Designing an antibody Fv against a lipoyl-binding domain

The binder covers a patch of strands and loops on a lipoyl-binding domain-containing protein from Actinomycetes. The strands offer nonpolar valine, proline and methionine side chains alongside a lysine and an arginine, while the loops add acidic residues and a glutamine.

Target sequence: MGDVVPVKMPKLTMAATEATFLEWLVEDGAAVAEGEPIYTVATDKVENEVESPATGTLRHGDAEPETDYPVGTQLGMIETR

Starting Fv: VH: QVQLQESGPGLVKPSETLSLTCTVSGFSISGLERHWVRQAPGKGLEWLGVILNRELITYNTPFTSRLTISVDTSKNQFSLKLSSVTAADTAVYYCARKQNTGDEHWGQGTLVTVSS VL: EIVLTQSPDFQSVTPKEKVTITCRASQSVRSWLHWYQQKPDQSPKLLIKHATTLESGIPSRFSGSGSGTDFTLTINSLEAEDAATYYCQQSELYPWTFGQGTKLEIK

This is the structural model for those sequences.
């Protein structure tokens, strides 16, 4: 069994304490590569693509679109093998 | 305002199943990280696993064959079952969760003794 | 799995003195390193999250620093109520792991 890597709301700026989850770019259960964009978030008025932290299978958590989450909130996970 | 309370038998016989429930008051537990952690007497903290939802559960490696974590959002509860226990499983068991606001809450802990 | 090694295991300290506890990770955890305080017969209490962020309600004498593999918890001007065991914990990778703990006692 490989590592399981949490997908977390990133710290996009040094001052940021939260960001808005917008949407997943990759379907639940799909294969992803490290560095591949897998979801979008917004800070203030700027949208950002967030890249997969690992190569593996993406699993979506329960994050809702257009909802603010603190930095470090677990949004999903990557199952590696 | 948010409170977590572990409940379950404090004494379990070897080879049987340890079963605990964490009851959350003050909020719905949907969309929150729900963790189980244990601490053997006089020892450090050991993370057991997390449940995000019914389909997303991760266990600490030594426990993958014996541990089941589940959630019941209608009762605002999440649960732990540990099968085939031995004296090494004697510990204080804590439930903990992280809210969408970033706040983290822990239960008070419950001692489970595995005794023959 | 990421191993966290704390130093020291135990320290007996004088009130009002500065205390430094270190945590070294076996591989980078970036800033996903947290510090907990645990008093006897109590659950762990989060002090510092994300290496440096003070949790709400925690006295300002506590601070955290570091990134990557080397982290420090500092208590400026120790109070008697700070006698406890301190743990670092990483959330970079499952399984989450804790350091072995550092017990502080008051002289």
């Amino acid at each position: 069994m490989g590592d399981v890597v949490p997908v977390k709301m990133p710290k996009l700026t040094m001052a940021a304490t939260e960001a808005t989850f917008l949407e997943w770019l990759v379907e639940d259960g799909a294969a992803v590569a490290e560095g591949e964009p897998i979801y979008t978030v917004a800070t203030d008025k700027v949208e950002n693509e967030v890249e997969s932290p690992a190569t593996g299978t993406l699993r979506h958590g329960d994050a809702e679109p257009e909802t603010d989450y603190p930095v470090g909130t677990q949004l999903g996970m990557i199952e590696t093998r | 305002q948010v409170q977590l309370q572990e409940s379950g038998p404090g004494l379990v016989k070897p080879s049987e199943t340890l079963s605990l429930t964490c009851t959350v008051s003050g909020f719905s537990i949907s969309g929150l990280e729900r963790h189980w952690v244990r601490q053997a007497p006089g020892k450090g903290l050991e993370w057991l696993g997390v449940i995000l939802n019914r389909e997303l559960i991760t266990y600490n490696t030594p426990f993958t064959s014996r541990l089941t974590i589940s959630v019941d959002t209608s009762k605002n509860q999440f649960s732990l079952k540990l099968s085939s226990v031995t004296a090494a499983d004697t510990a204080v068991y804590y439930c903990a969760r992280k809210q969408n606001t970033g706040d983290e809450h822990w239960g008070q802990g419950t001692l489970v003794t595995v005794s023959s | 799995e990421i191993v966290l090694t704390q130093s020291p295991d135990f320290q007996s300290v004088t009130p009002k003195e500065k205390v430094t506890i270190t945590c070294r990770a076996s591989q980078s955890v970036r800033s996903w390193l947290h510090w907990y305080q645990q008093k006897p017969d109590q659950s762990p209490k989060l002090l510092i999250k994300h290496a440096t962020t003070l949790e709400s309600g925690i006295p300002s004498r506590f601070s955290g620093s570091g990134s990557g593999t080397d982290f420090t918890l500092t208590i400026n001007s120790l109070e008697a109520e700070d006698a406890a065991t301190y743990y670092c914990q990483q959330s970079e990778l499952y399984p989450w792991t804790f350091g072995q703990g550092t017990k502080l006692e008051i002289k």

Both the structures and the outcomes here are computed, not measured, with each mutant judged at its predicted interface. Numbering runs sequentially along each chain. Binder residues carry VH or VL, and residues without a prefix belong to the target. Each mutant is made from, and compared with, the best design so far.

1. Is the VL W96→F mutant a better binder than the starting design? Yes, it is predicted to be far better. The tryptophan in CDR-L3 makes no lasting contact, whereas phenylalanine rests against Q74, perhaps because the smaller ring fits more easily. VH L52 also reaches G76, VH N53 hydrogen-bonds to the H60 backbone, and VH T58 shifts from V4 to M77, although VL Y94 loses its backbone hydrogen bond with V4. The change is kept.

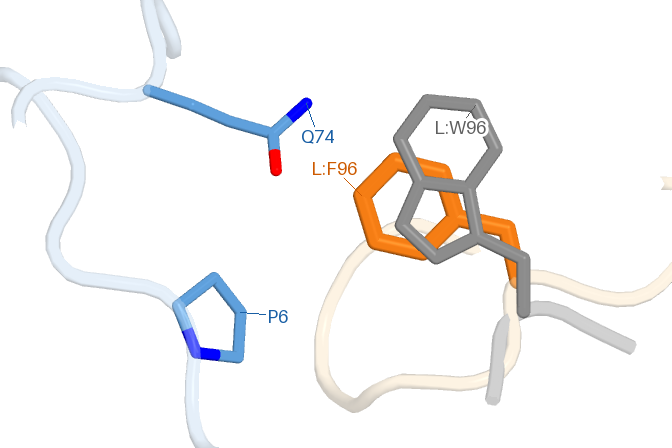
VL W96→F beside P6 and Q74, with the old side chain gray, the new one orange and target residues blue. The close-ups each come from a single predicted structure, whose polar contacts are dashed; the discussion ignores those that don't recur across predictions.

2. What is the expected effect of VH L52→N? Binding is expected to diminish sharply. This CDR-H2 leucine lies against Q74, G76 and M77, and with asparagine the binder cannot be placed reliably. The side chains are similar in size, so a polar amide probably suits this patch poorly. Leucine stays.

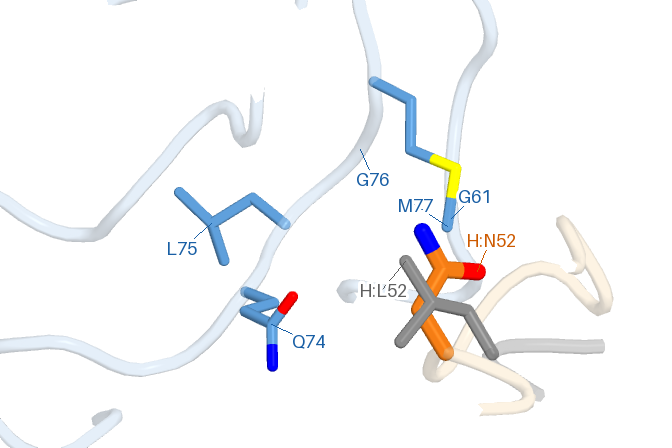
VH L52→N, overlaid on the earlier pose near Q74, G76 and M77.

3. Is VH L56→Y + VH N100→Y + VL R30→W worth making? Probably not, as binding is predicted to fall steeply. Beforehand, VH L56 contacts R59, G76 and M77, VH N100 meets Y69, and VL R30 sits near the similarly charged K8. Removing that repulsion might seem helpful, but the mutant has no dependable pose, possibly because the aromatic rings crowd the interface. It is dropped.

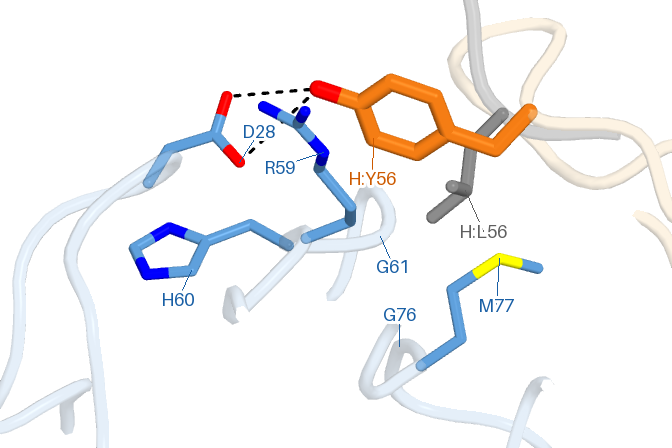
VH L56→Y near R59, G76 and M77.

4. Does VH N53→S + VH L56→S + VH I57→T make the binder less effective? Yes, much less, by prediction. VH N53 hydrogen-bonds to H60 and D62, VH L56 covers the patch around M77, and VH I57 grazes M77. Shrinking all three plausibly strips too much contact surface from CDR-H2, and no convincing complex emerges. The changes are discarded.

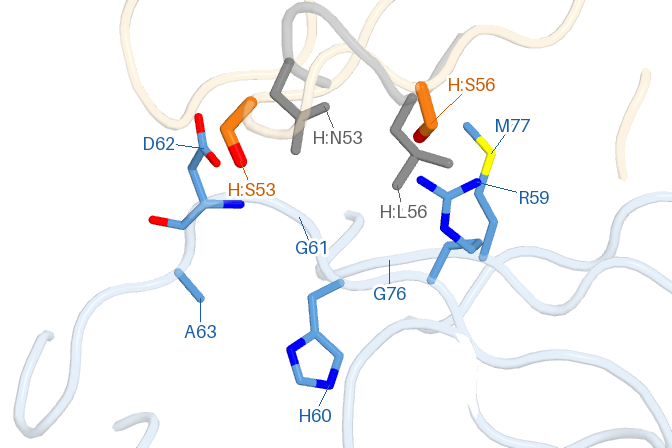
VH N53→S + VH L56→S on the earlier pose, with R59, H60, D62 and M77.

5. Does VL Y94→L give a better binder? No, a far poorer one is predicted. This CDR-L3 tyrosine spans V4, V5, P6, Q74 and M77 and hydrogen-bonds to Q74. Leucine remains hydrophobic but has neither the broad ring nor the hydroxyl, which may be why the binder's position becomes uncertain. Tyrosine stays.

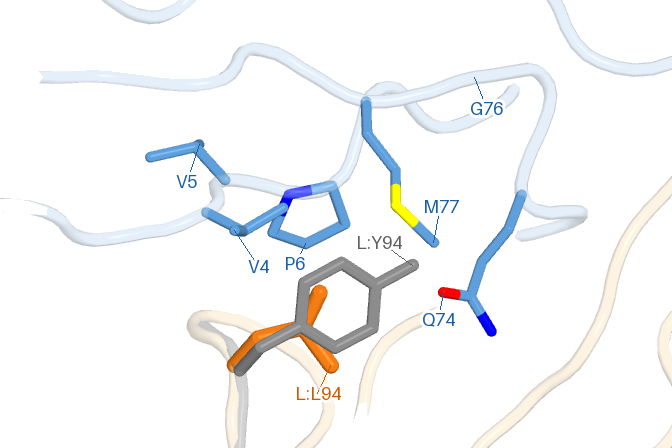
VL Y94→L on the earlier pose, among V4, P6, Q74 and M77.

6. How is VH L52→S + VH K98→T + VL W32→T + VL E92→I expected to affect binding? It should weaken it greatly. VH K98 only skims the target, but VH L52 lies on Q74, G76 and M77, VL W32 covers K8, V71 and G72, and VL E92 forms a salt bridge with K8. Lost bulk and lost charge could both contribute. The mutant lacks a reliable pose and is set aside.

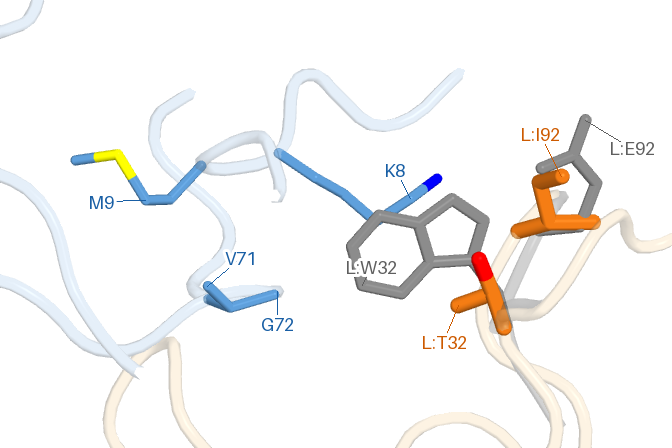
VL W32→T + VL E92→I on the earlier pose, beside K8, V71 and G72.

7. Would VH E33→Q + VH G102→I + VL R30→E + VL S91→D pay off? Probably not, since a large drop in binding is predicted. VH E33 hydrogen-bonds to Q74, including its backbone, while glutamine merely rests against it. The new acids might be expected to attract K8, yet neither forms a salt bridge, and the backbone hydrogen bonds from VL S91 and VL E92 to K8 disappear. The isoleucine finds no steady partner. Nothing is kept.

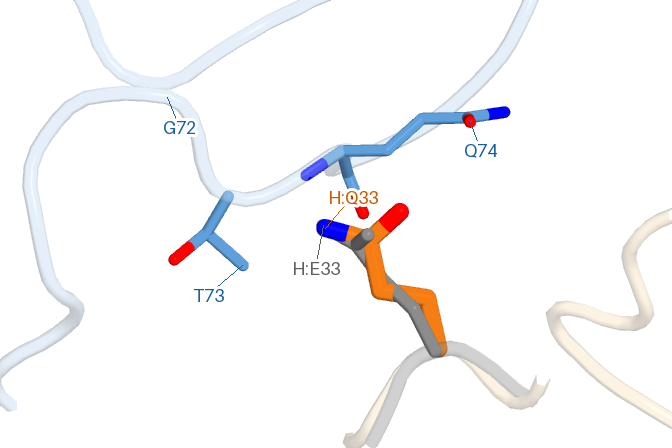
VH E33→Q beside G72, T73 and Q74.

8. Does VH S30→N + VH N53→S + VH G102→E leave the binder less effective? No, it is predicted to be about equally effective. Serine gives up hydrogen bonds to H60 and D62 and settles against G61, while D62 gains a salt bridge with VH R34 and a backbone hydrogen bond with VH L52. VH E102 hydrogen-bonds to T17 and VH N30 brushes E64, but VL E92 releases K8. Gains and losses seem to cancel, and the best design so far stands.

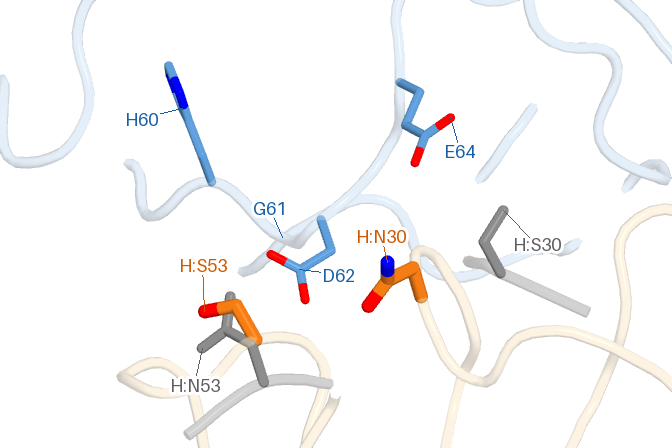
VH N53→S + VH S30→N near H60, G61, D62 and E64.

9. Is VH V50→F + VH L56→I + VH Q99→W + VL W32→L an improvement? No, its predicted binding is far poorer. VH V50 lightly touches Q74 and M77, as VH Q99 does P70, and there may be no room for large rings. The other changes reshape the side chain against R59 and M77 and remove the ring over K8. Without a trustworthy pose the cause remains open, and the mutant is dropped.

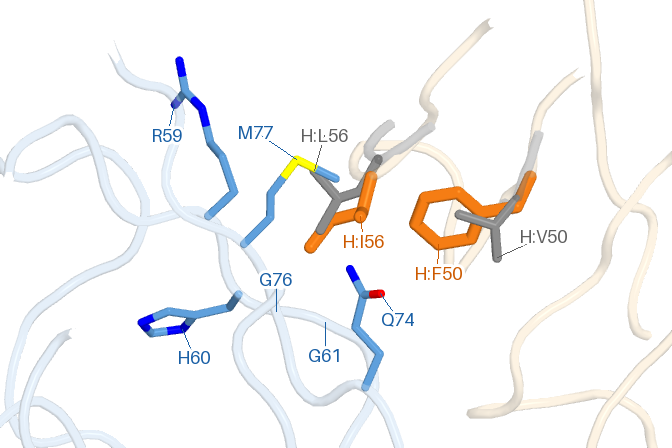
VH L56→I + VH V50→F near R59, Q74, G76 and M77.

10. What should we expect from VH S30→M + VH L56→Y + VL W32→E? Much weaker binding is predicted. VH S30 has no stable contact to lose, so suspicion falls on replacing the leucine at M77 and the tryptophan over K8, V71 and G72. Glutamate could in principle pair with K8, but no well-defined complex supports that. The changes are left behind.

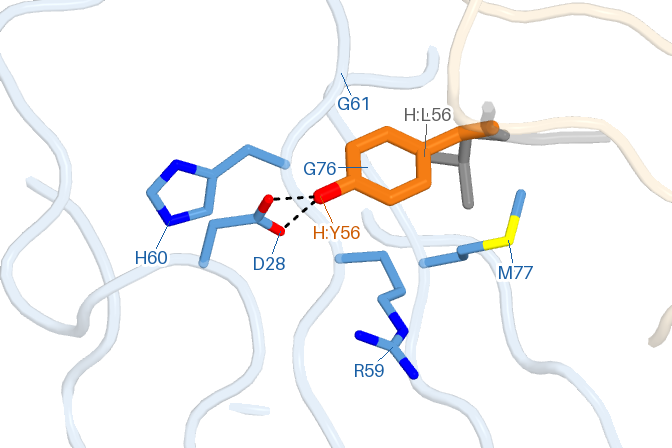
VH L56→Y with R59, H60, G76 and M77.

11. Is VH E55→R + VH L56→G + VH N100→D worthwhile? Probably not, because binding is predicted to fall a long way. Arginine brings positive charge near R59, glycine removes the side chain covering R59, G76 and M77, and aspartate puts a charge where asparagine meets Y69. Any of these could hurt, and the pose is too uncertain to say which. None is kept.

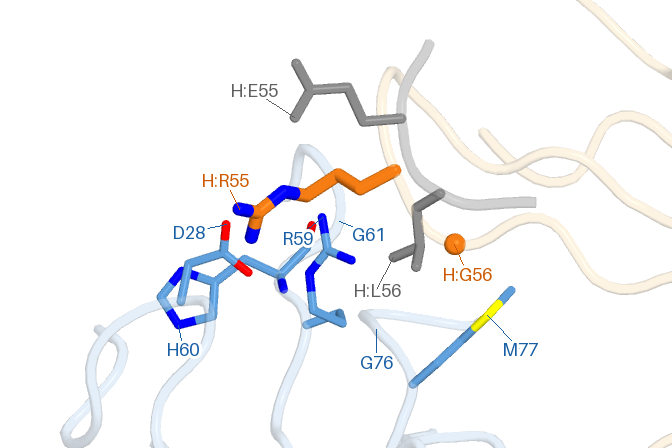
VH L56→G + VH E55→R on the earlier pose, near R59, G76 and M77.

12. Does VH L56→M + VH T58→F + VH N100→Y + VL E92→W weaken the binder? Yes, severely, according to the prediction. VH L56 and VH T58 both lean on M77, VH N100 meets Y69, and VL E92 pairs with K8. Larger side chains may overfill these sites, and tryptophan cannot form the salt bridge. The mutant finds no clear placement and is discarded.

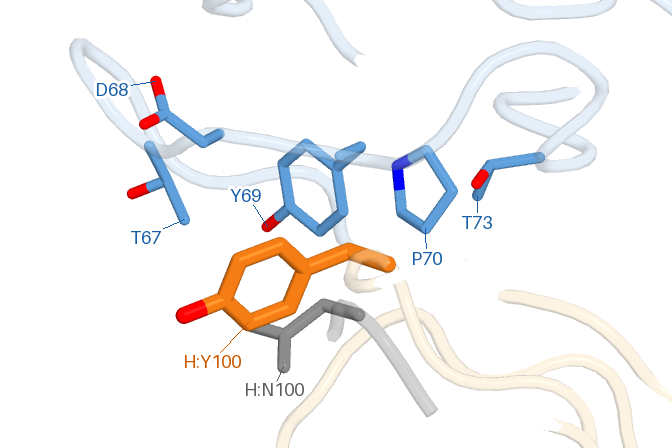
VH N100→Y on the earlier pose, beside D68, Y69 and P70.

13. Is the VH L52→V version a better binder? No, it is predicted to be much poorer. Where leucine reaches Q74, G76 and M77, valine scarcely touches Q74. VH E33 also loses its packing and backbone-directed hydrogen bond at Q74, and VH N53 its bond to H60, despite gains elsewhere at D3 and V4. Together with the asparagine result, this suggests that reach and shape matter as well as hydrophobicity. Leucine stays.

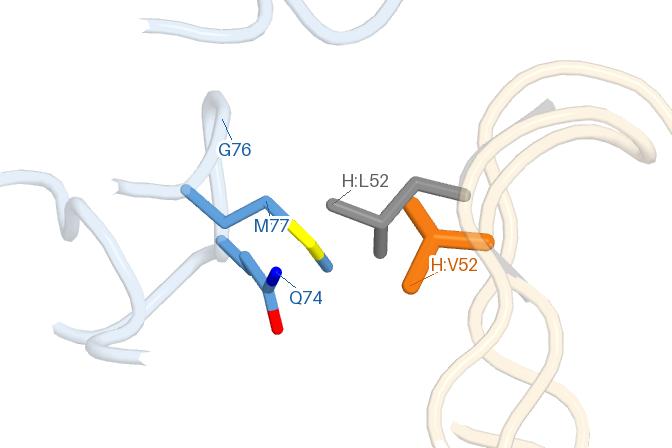
VH L52→V beside Q74, G76 and M77.

14. What effect is expected from VH N53→S + VH R54→P + VH Q99→G + VH G102→E? It is expected to enhance binding. Serine trades asparagine's hydrogen bonds for a fit against G61 and D62. As in mutant 8, D62 engages VH R34 and the VH L52 backbone, while the VL E92 salt bridge is lost. Proline grazes D62, and glycine and glutamate graze P70. Mutant 8 lacks the proline and glycine, so these may help by reshaping their loops, though neither is tested alone. All four changes carry forward.

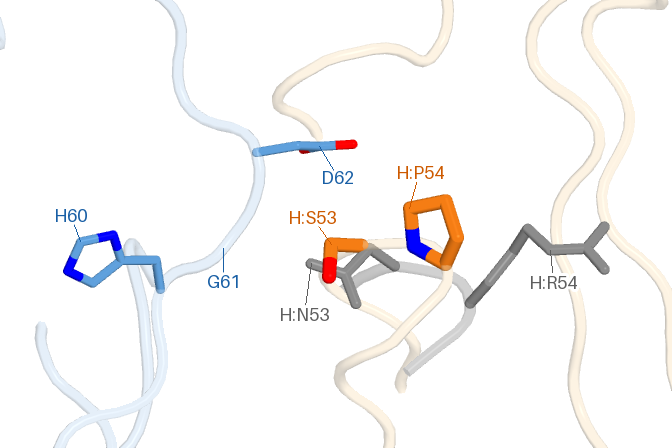
VH N53→S + VH R54→P beside H60, G61 and D62.

15. Is VH G31→I + VH R34→G + VL R30→P + VL Y94→R worth adopting? Probably not, with a steep loss of binding predicted. VH G31 and VH R34 hold D62 through a backbone hydrogen bond and a salt bridge, respectively, and glycine cannot supply that charge. Proline removes a positive charge near K8, but arginine brings one to the largely nonpolar seat of VL Y94. No credible pose results, and the mutant is dropped.

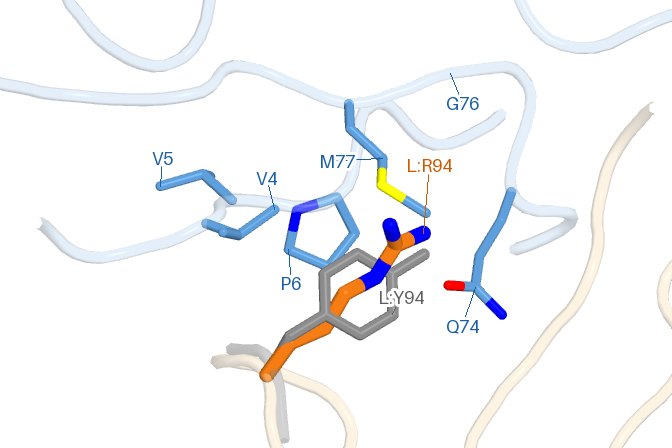
VL Y94→R on the earlier pose, among V4, P6, Q74 and M77.

16. Does VH E33→L + VH S53→H + VL Y94→L render the binder less effective? Yes, its modelled binding is far weaker. VH E33 and VL Y94 both hydrogen-bond to Q74, which leucine side chains cannot do, and histidine may be too large against G61 and D62. The complex is poorly defined, as it is with the tyrosine change alone. The changes are not kept.

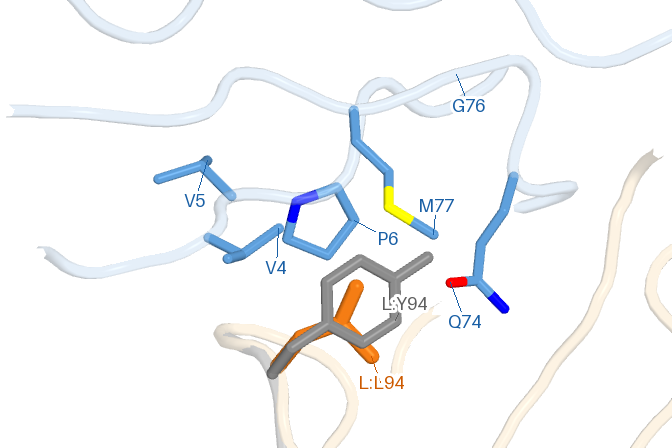
VL Y94→L overlaid on the earlier pose, near V4, V5, P6 and Q74.

17. Does VH N100→F + VH E102→I + VL H50→Q beat the best design so far? No, they are predicted to be on par. Phenylalanine loses asparagine's faint contacts with D68, Y69 and P70, and isoleucine meets T17 instead of skimming P70. Glutamine exchanges histidine's contact with K11 for a hydrogen bond to the V71 backbone. These positions appear tolerant, but the changes are not adopted.

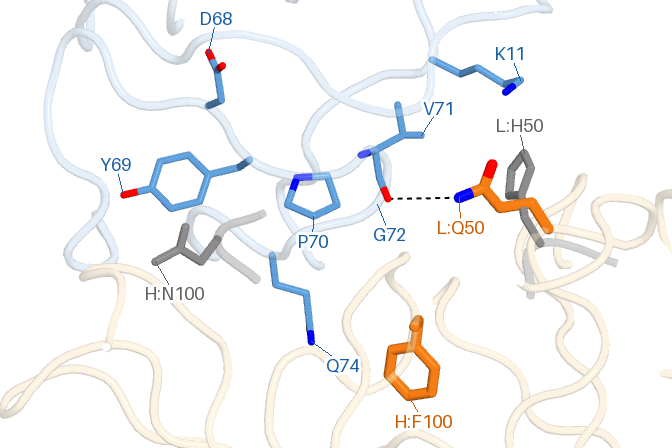
VL H50→Q + VH N100→F near K11, Y69, P70 and V71.

18. What is VH S53→A + VH I57→T + VH K98→L expected to do? It is expected to strengthen binding. Alanine preserves the fit against G61 and D62, suggesting the hydroxyl is dispensable, and threonine gives up a glancing contact with M77. VH K98 has no steady partner, whereas VH L98 hydrogen-bonds to Q74 through its own backbone. VH H35 also bonds to Q74, and VH T101 meets P70 and G72. These gains apparently outweigh contacts lost from VH E33 and VH L52 to Q74 and from VH L56 to G76. The changes are kept together.

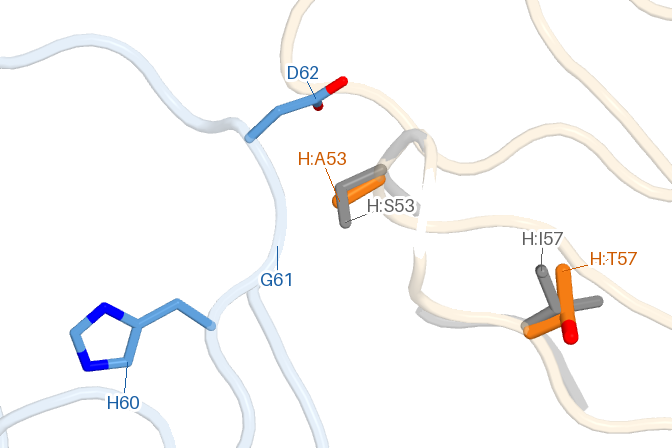
VH S53→A + VH I57→T with H60, G61 and D62.

The best design overall combines mutants 1, 14 and 18 and is predicted to bind far better than the start, with a confidently modelled interface.

Final Fv: VH: QVQLQESGPGLVKPSETLSLTCTVSGFSISGLERHWVRQAPGKGLEWLGVILAPELTTYNTPFTSRLTISVDTSKNQFSLKLSSVTAADTAVYYCARLGNTEDEHWGQGTLVTVSS VL: EIVLTQSPDFQSVTPKEKVTITCRASQSVRSWLHWYQQKPDQSPKLLIKHATTLESGIPSRFSGSGSGTDFTLTINSLEAEDAATYYCQQSELYPFTFGQGTKLEIK

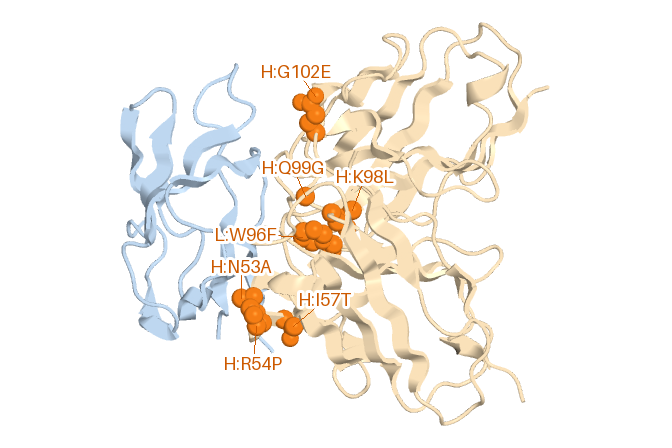
The whole final complex, with the target pale blue, the binder pale orange and side chains that differ from the start as orange spheres.

The predictions favor a binder that surrounds Q74 with hydrogen-bond partners and covers the nonpolar surface beside it. Single changes give the clearest evidence: tyrosine at VL 94 to span V4, P6, Q74 and M77, phenylalanine rather than tryptophan at VL 96, and leucine at VH 52 against G76 and M77.

Combined changes suggest, less firmly, keeping glutamate at VH 33 for Q74, leucine at VH 56 for R59 and M77, and tryptophan at VL 32 for K8. A small residue at VH 53 accompanies both later gains, with D62 held by VH R34 and nearby backbone groups. CDR-H3 appears to leave more room for variation.

The predictions argue against a shorter or polar side chain at VH 52 and against giving up the tyrosine at VL 94. They also discourage adding several bulky rings at once, or counting on an extra acid near K8 to make up for lost packing and hydrogen bonds.